Engineer: The target is the microcin J25-processing protein McjB C-terminal domain-containing protein from Sphingobium.

Target sequence: MLSLDLFGAPTARCGDGVVTLDFEADAYSCHYDPVDHGWEVGAEPRLPIWREPEAPDDRLEAGDRRLFMRAWCAALPSFFRKPIRSLMIEAMHLGQAPFRRSAASAHDLAARFERMNLYLPYRASCLLRAYALLHYLSYHGRSADWVIGVQLFPFRAHCWLAIDDMLIGERVHLIEDYVPIFRLRQS

Starting minibinder: MSRRVSKARNVALEERFAADVPDDEEIRVDLVYNRNGEISGIGVTVDDKLPLRANRDVAEALLDALERA

Analyst: All structures and binding effects here are computed estimates, untested by experiment.

Engineer: The first binder variant has Arg28 to Glu, Val32 to Thr and Asn34 to Asp. Arg28 rests against target His31, while the others graze target Tyr28 and its neighbours. Which way does binding move?

Analyst: Predicted binding deteriorates sharply, and no reliable complex emerges. Added negative charge near target Asp26 may contribute.

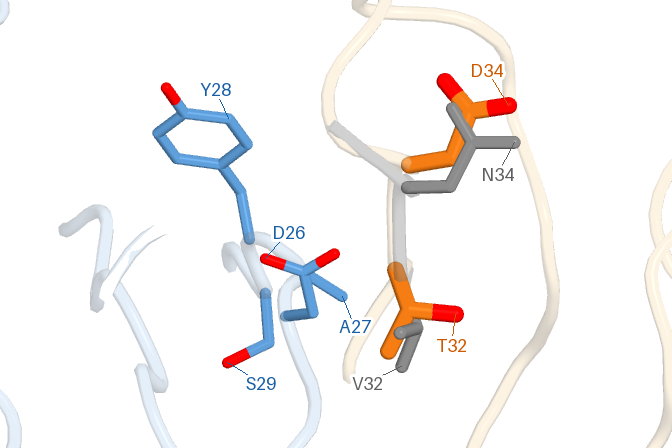
Val32 to Thr and Asn34 to Asp near target Asp26 and Tyr28, with old side chains gray, new ones orange and target residues blue. Throughout, dashed lines are the polar contacts of just the one model drawn; the text follows the consensus of the predictions, so the two can differ.

Engineer: Next come Asn10 to Tyr, Asp20 to Ala and Leu31 to Val. Asn10, in the first helix, touches target Tyr32, Asp20 has no lasting contact, and Leu31 pairs backbones with target Cys30. How is the favourability of binding affected?

Analyst: It rises greatly in the prediction, making this the working design. Tyr10 lies against target Cys30, His31, Tyr32 and Phe153, Val31 keeps the backbone bond, and binder Arg35 gains contact with target Phe79. The new ring plausibly buries more of an aromatic patch, though no mutation is isolated.

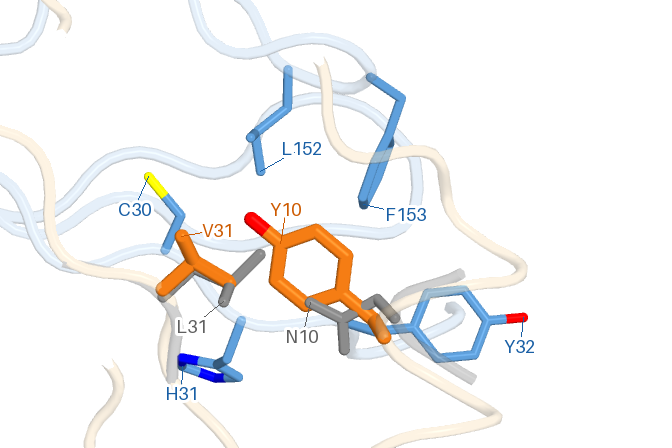
Asn10 to Tyr and Leu31 to Val beside target Cys30, His31, Tyr32 and Phe153.

Engineer: Take Lys7 to Val, Glu14 to Leu and Val29 to Leu. Lys7 forms a salt bridge with target Asp16 and touches target Tyr32 and Phe153; the others skim that tyrosine. How does this variant compare?

Analyst: It is predicted to bind far more weakly, with no dependable placement. Valine cannot form the salt bridge, one possible cause.

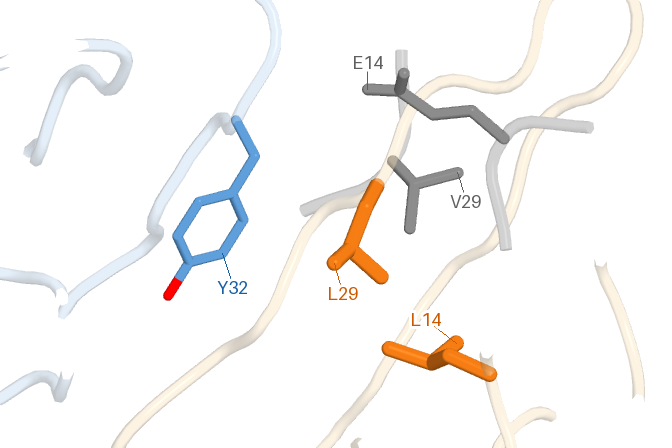
Val29 to Leu and Glu14 to Leu near target Tyr32.

Engineer: What about Tyr10 to Arg, Glu14 to Asp and Arg28 to Phe? Tyr10 covers the aromatic patch, Glu14 brushes target Tyr32, and Arg28 meets target His31.

Analyst: Modelled binding deteriorates severely, leaving the contacts uncertain. Flexible, charged arginine may be a poor substitute for the ring.

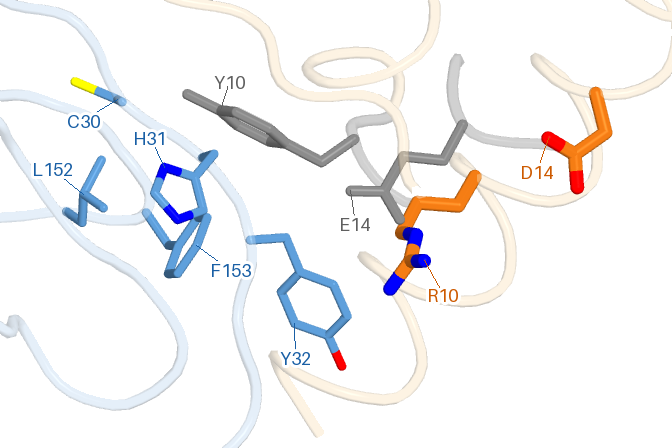
Tyr10 to Arg and Glu14 to Asp, overlaid on the earlier pose, near target Tyr32 and Phe153.

Engineer: Consider Lys7 to Thr, Asp30 to Gln and Tyr33 to Asp. Lys7 pairs with target Asp16, and Asp30 hydrogen-bonds to target His31. Tyr33 bonds to target Tyr28 through the backbone and leans on target Cys30 and Phe155. Does favourability shift?

Analyst: It is computed to fall steeply, without a credible complex. Losing a salt bridge and placing a carboxylate on a nonpolar surface could both hurt.

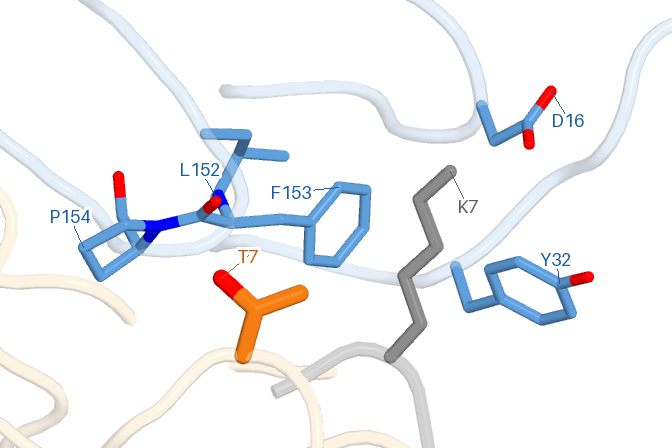
Lys7 to Thr, overlaid on the earlier pose, near target Asp16, Tyr32 and Phe153.

Engineer: How do Lys7 to Trp, Val11 to Gln and Tyr33 to Ile compare? The old residues touch target Asp16, Tyr32 and Phe155, respectively.

Analyst: Much weaker binding is expected, and the binder's position is unresolved. A charge, a nonpolar contact and a ring disappear together, so any could matter.

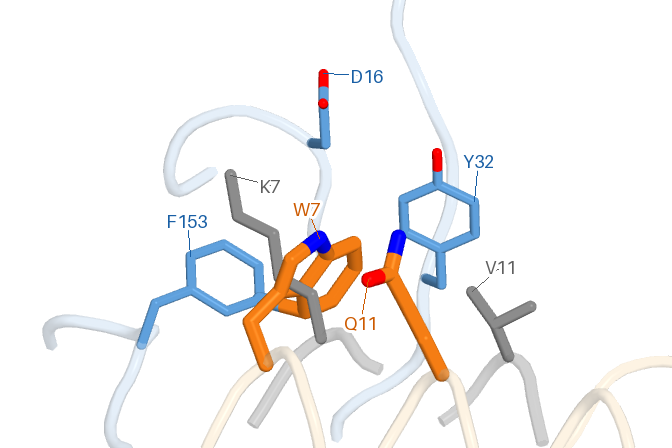
Lys7 to Trp and Val11 to Gln beside target Asp16, Tyr32 and Phe153.

Engineer: Now Tyr10 to His, Asp24 to Gly and Val32 to Ile. Tyr10 sits on the aromatic patch, loop residue Asp24 has no steady partner, and Val32 skims target Ala27 through Ser29. Any change?

Analyst: Essentially none is predicted, so the working design stays. His10 keeps only target Cys30 and Phe153, and Ile32 still touches lightly. A smaller ring may suffice.

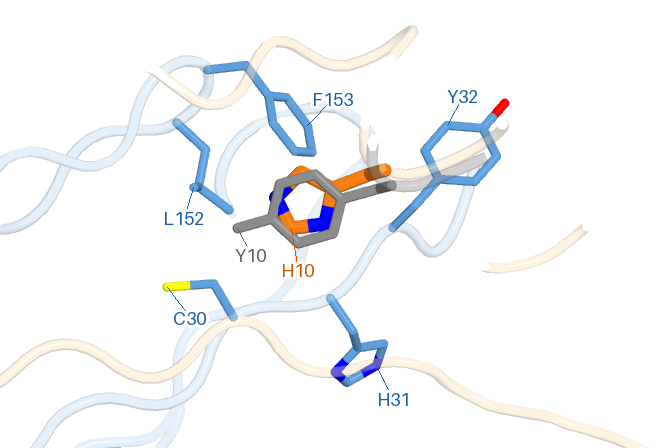
Tyr10 to His beside target Cys30, His31, Tyr32 and Phe153.

Engineer: What happens to favourability with Glu14 to Met, Asn34 to Arg and Gly37 to Trp? The originals lightly touch target Tyr32, Asp26 and Phe155, respectively.

Analyst: It drops greatly in the model. Trp37 reaches target Arg156 and Ala157, but Met14 has no stable contact, Arg34 only grazes target Tyr28, and binder Arg35 loses its salt bridge to target Asp26 and its packing against target Phe79. The bulkier loop may displace Arg35.

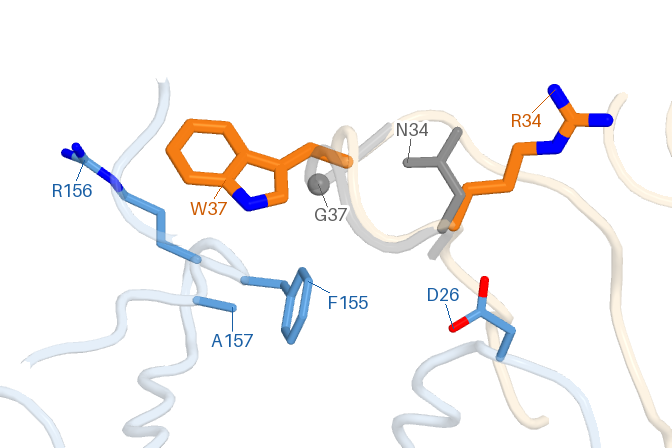
Gly37 to Trp and Asn34 to Arg near target Asp26, Phe155 and Arg156.

Engineer: Next are Tyr10 to Ile, Glu14 to Thr and Arg35 to Ser. The first two border target Tyr32. Arg35, besides its salt bridge, hydrogen-bonds to the backbones of target Phe79 and Lys82 and touches target Ile84. How does this one bind?

Analyst: Far more weakly, by prediction. Ile10 retains only target Phe153, Thr14 has no lasting contact, and Ser35 merely brushes target Asp26 and Tyr28. Both Ile10 and Ser35 probably lack the necessary reach.

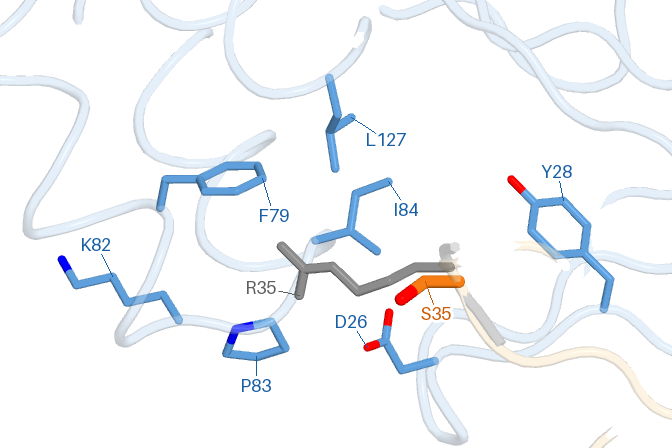
Arg35 to Ser near target Asp26, Phe79, Lys82 and Ile84.

Engineer: Which direction for Tyr10 to Trp, Val11 to Ile and Val32 to Thr? The first two rest on target Tyr32, and Val32 grazes target Ser29.

Analyst: Predicted binding deteriorates. Trp10 and Ile11 keep the same partners, Thr32 settles against target Ser29, and binder Glu14 against target Tyr32. These contacts do not explain the decline.

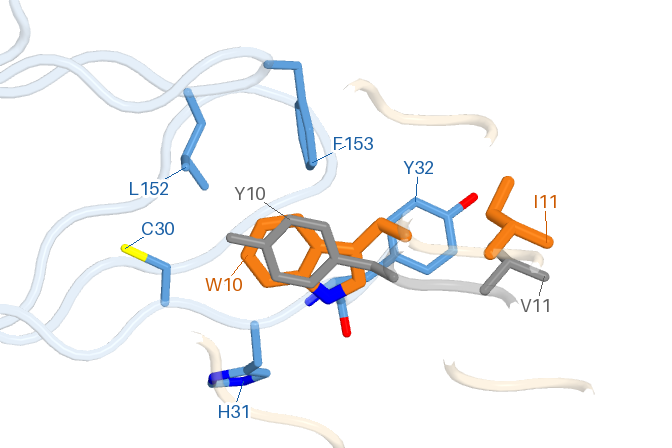
Tyr10 to Trp and Val11 to Ile beside target Tyr32 and Phe153.

Engineer: Take Arg4 to Phe, Tyr10 to Arg and Asp30 to Ala. Arg4 touches target Pro154 near the like-charged target Arg156, while the others contact target His31. How does favourability respond?

Analyst: It is predicted to fall sharply, with no trustworthy arrangement. Losing the ring and the hydrogen bond to target His31 may outweigh any relief of repulsion.

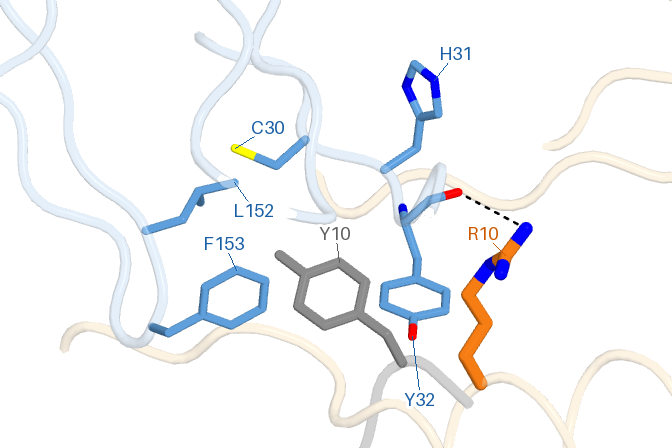
Tyr10 to Arg near target Cys30, His31, Tyr32 and Phe153.

Engineer: How about Tyr10 to Trp, Glu26 to Arg and Tyr33 to Arg? Both tyrosines touch target Cys30; Glu26, in a loop, has no regular partner.

Analyst: The variant is expected to bind much more weakly than the working design. Its contacts are unresolved, but a charge at binder position 33 may suit that nonpolar surface poorly.

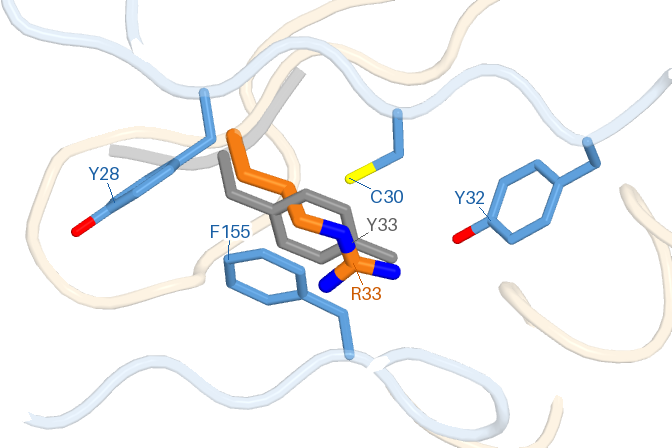
Tyr33 to Arg near target Tyr28, Cys30 and Phe155.

Engineer: And Tyr10 to Trp and Tyr33 to Arg with Val31 to Ile, where valine pairs backbones with target Cys30?

Analyst: Computed binding deteriorates greatly. The backbone bonds survive and Ile31 touches target Tyr32, but Trp10 keeps only that tyrosine, and Arg33 holds target Phe155 while losing target Cys30. Strand pairing apparently needs well-fitted side chains around it.

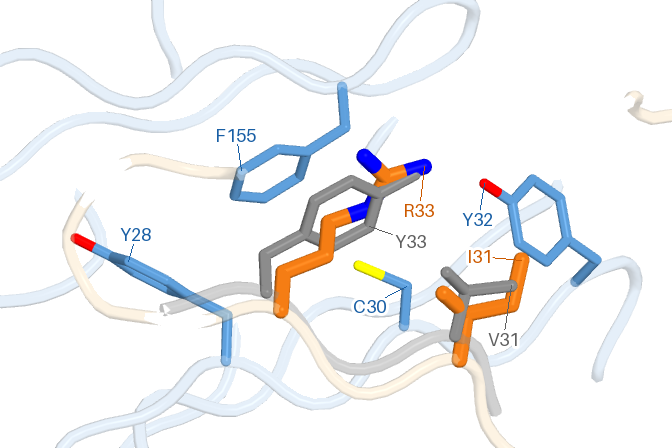
Tyr33 to Arg and Val31 to Ile beside target Cys30, Tyr32 and Phe155.

Engineer: Now Val32 to Ile, Tyr33 to Phe and Val58 to Ala. Val32 skims the target strand, Tyr33 lies against target Cys30 and Phe155, and Val58, in the second helix, lacks steady target contact. What of favourability?

Analyst: It goes up in the prediction, and this becomes the working design. Ile32 and Phe33 preserve the earlier contacts, while binder Tyr10 loses target Tyr32. Shedding a hydroxyl may make the ring at 33 easier to bury, but the contacts do not settle the cause.

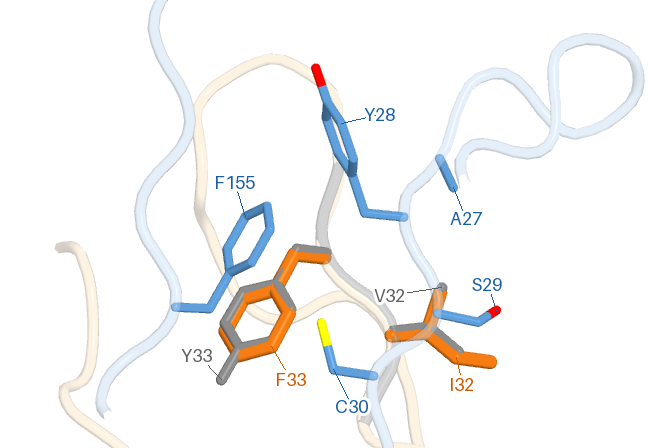
Tyr33 to Phe and Val32 to Ile beside target Tyr28, Cys30 and Phe155.

Engineer: How do Glu14 to Asn, Arg28 to Gln and Asn36 to Glu compare? Glu14 now rests on target Tyr32 and Arg28 on target His31; Asn36 has no consistent partner.

Analyst: Predicted binding is about the same, so these mutations are not kept. Gln28 adds a hydrogen bond to target His31 and binder Arg35 reaches target Leu127, while Asn14 only grazes target Tyr32.

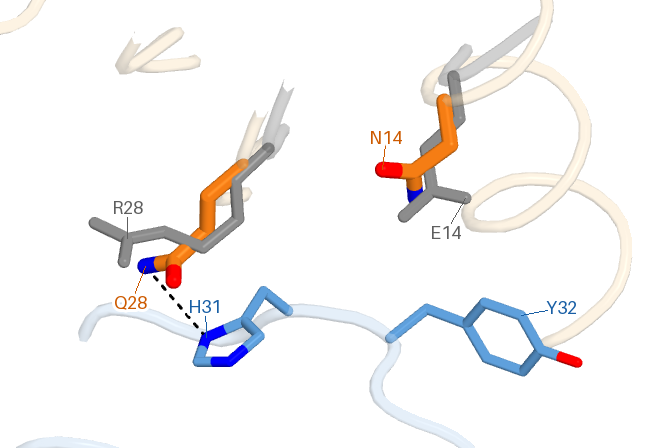
Arg28 to Gln and Glu14 to Asn near target His31 and Tyr32.

Engineer: Suppose Glu14 to Asn, beside target Tyr32, comes with Pro51 to Ala and Asn55 to Asp, strand and loop positions without steady target contact. Which way does binding go?

Analyst: Modelled binding improves, and all three are kept. Asn14 just brushes target Tyr32, and the others gain no contacts, leaving the improvement unexplained. An effect on the binder's own fold is possible.

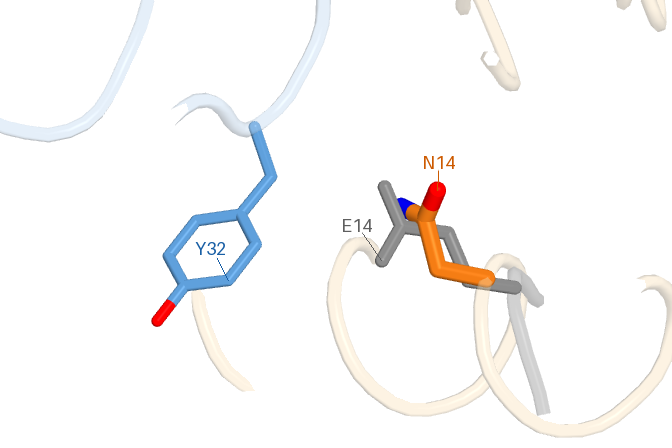
Glu14 to Asn beside target Tyr32.

Engineer: Which design is best overall?

Analyst: That last variant, predicted to bind far better than the start: MSRRVSKARYVALNERFAAAVPDDEEIRVDVIFNRNGEISGIGVTVDDKLALRADRDAAEALLDALERA

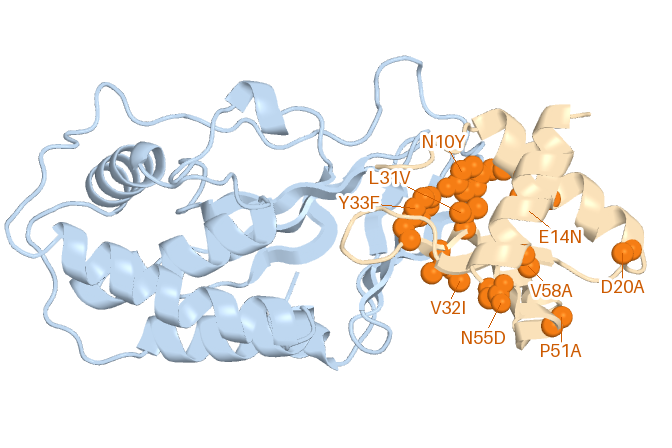
The final complex, with the target pale blue, the binder pale orange and side chains that differ from the start as orange spheres.

Engineer: What does this target want from a binder?

Analyst: The predictions favor a strand whose positions 31 and 33 pair backbones with target Cys30 and Tyr28, supported by moderately sized rings: Tyr or perhaps His at binder position 10 against target Phe153, and Phe or Tyr at 33 against target Phe155. The favored binders keep Lys7 and Arg35 for salt bridges to target Asp16 and Asp26, nonpolar Val11 on target Tyr32, and Asp30 bonded to target His31.

They disfavor variants that replace Lys7 or Arg35, put charge at 33, place Arg, Ile or Trp at 10, or crowd the loop around Arg35. Because the mutations come in groups, each single-position preference remains an inference.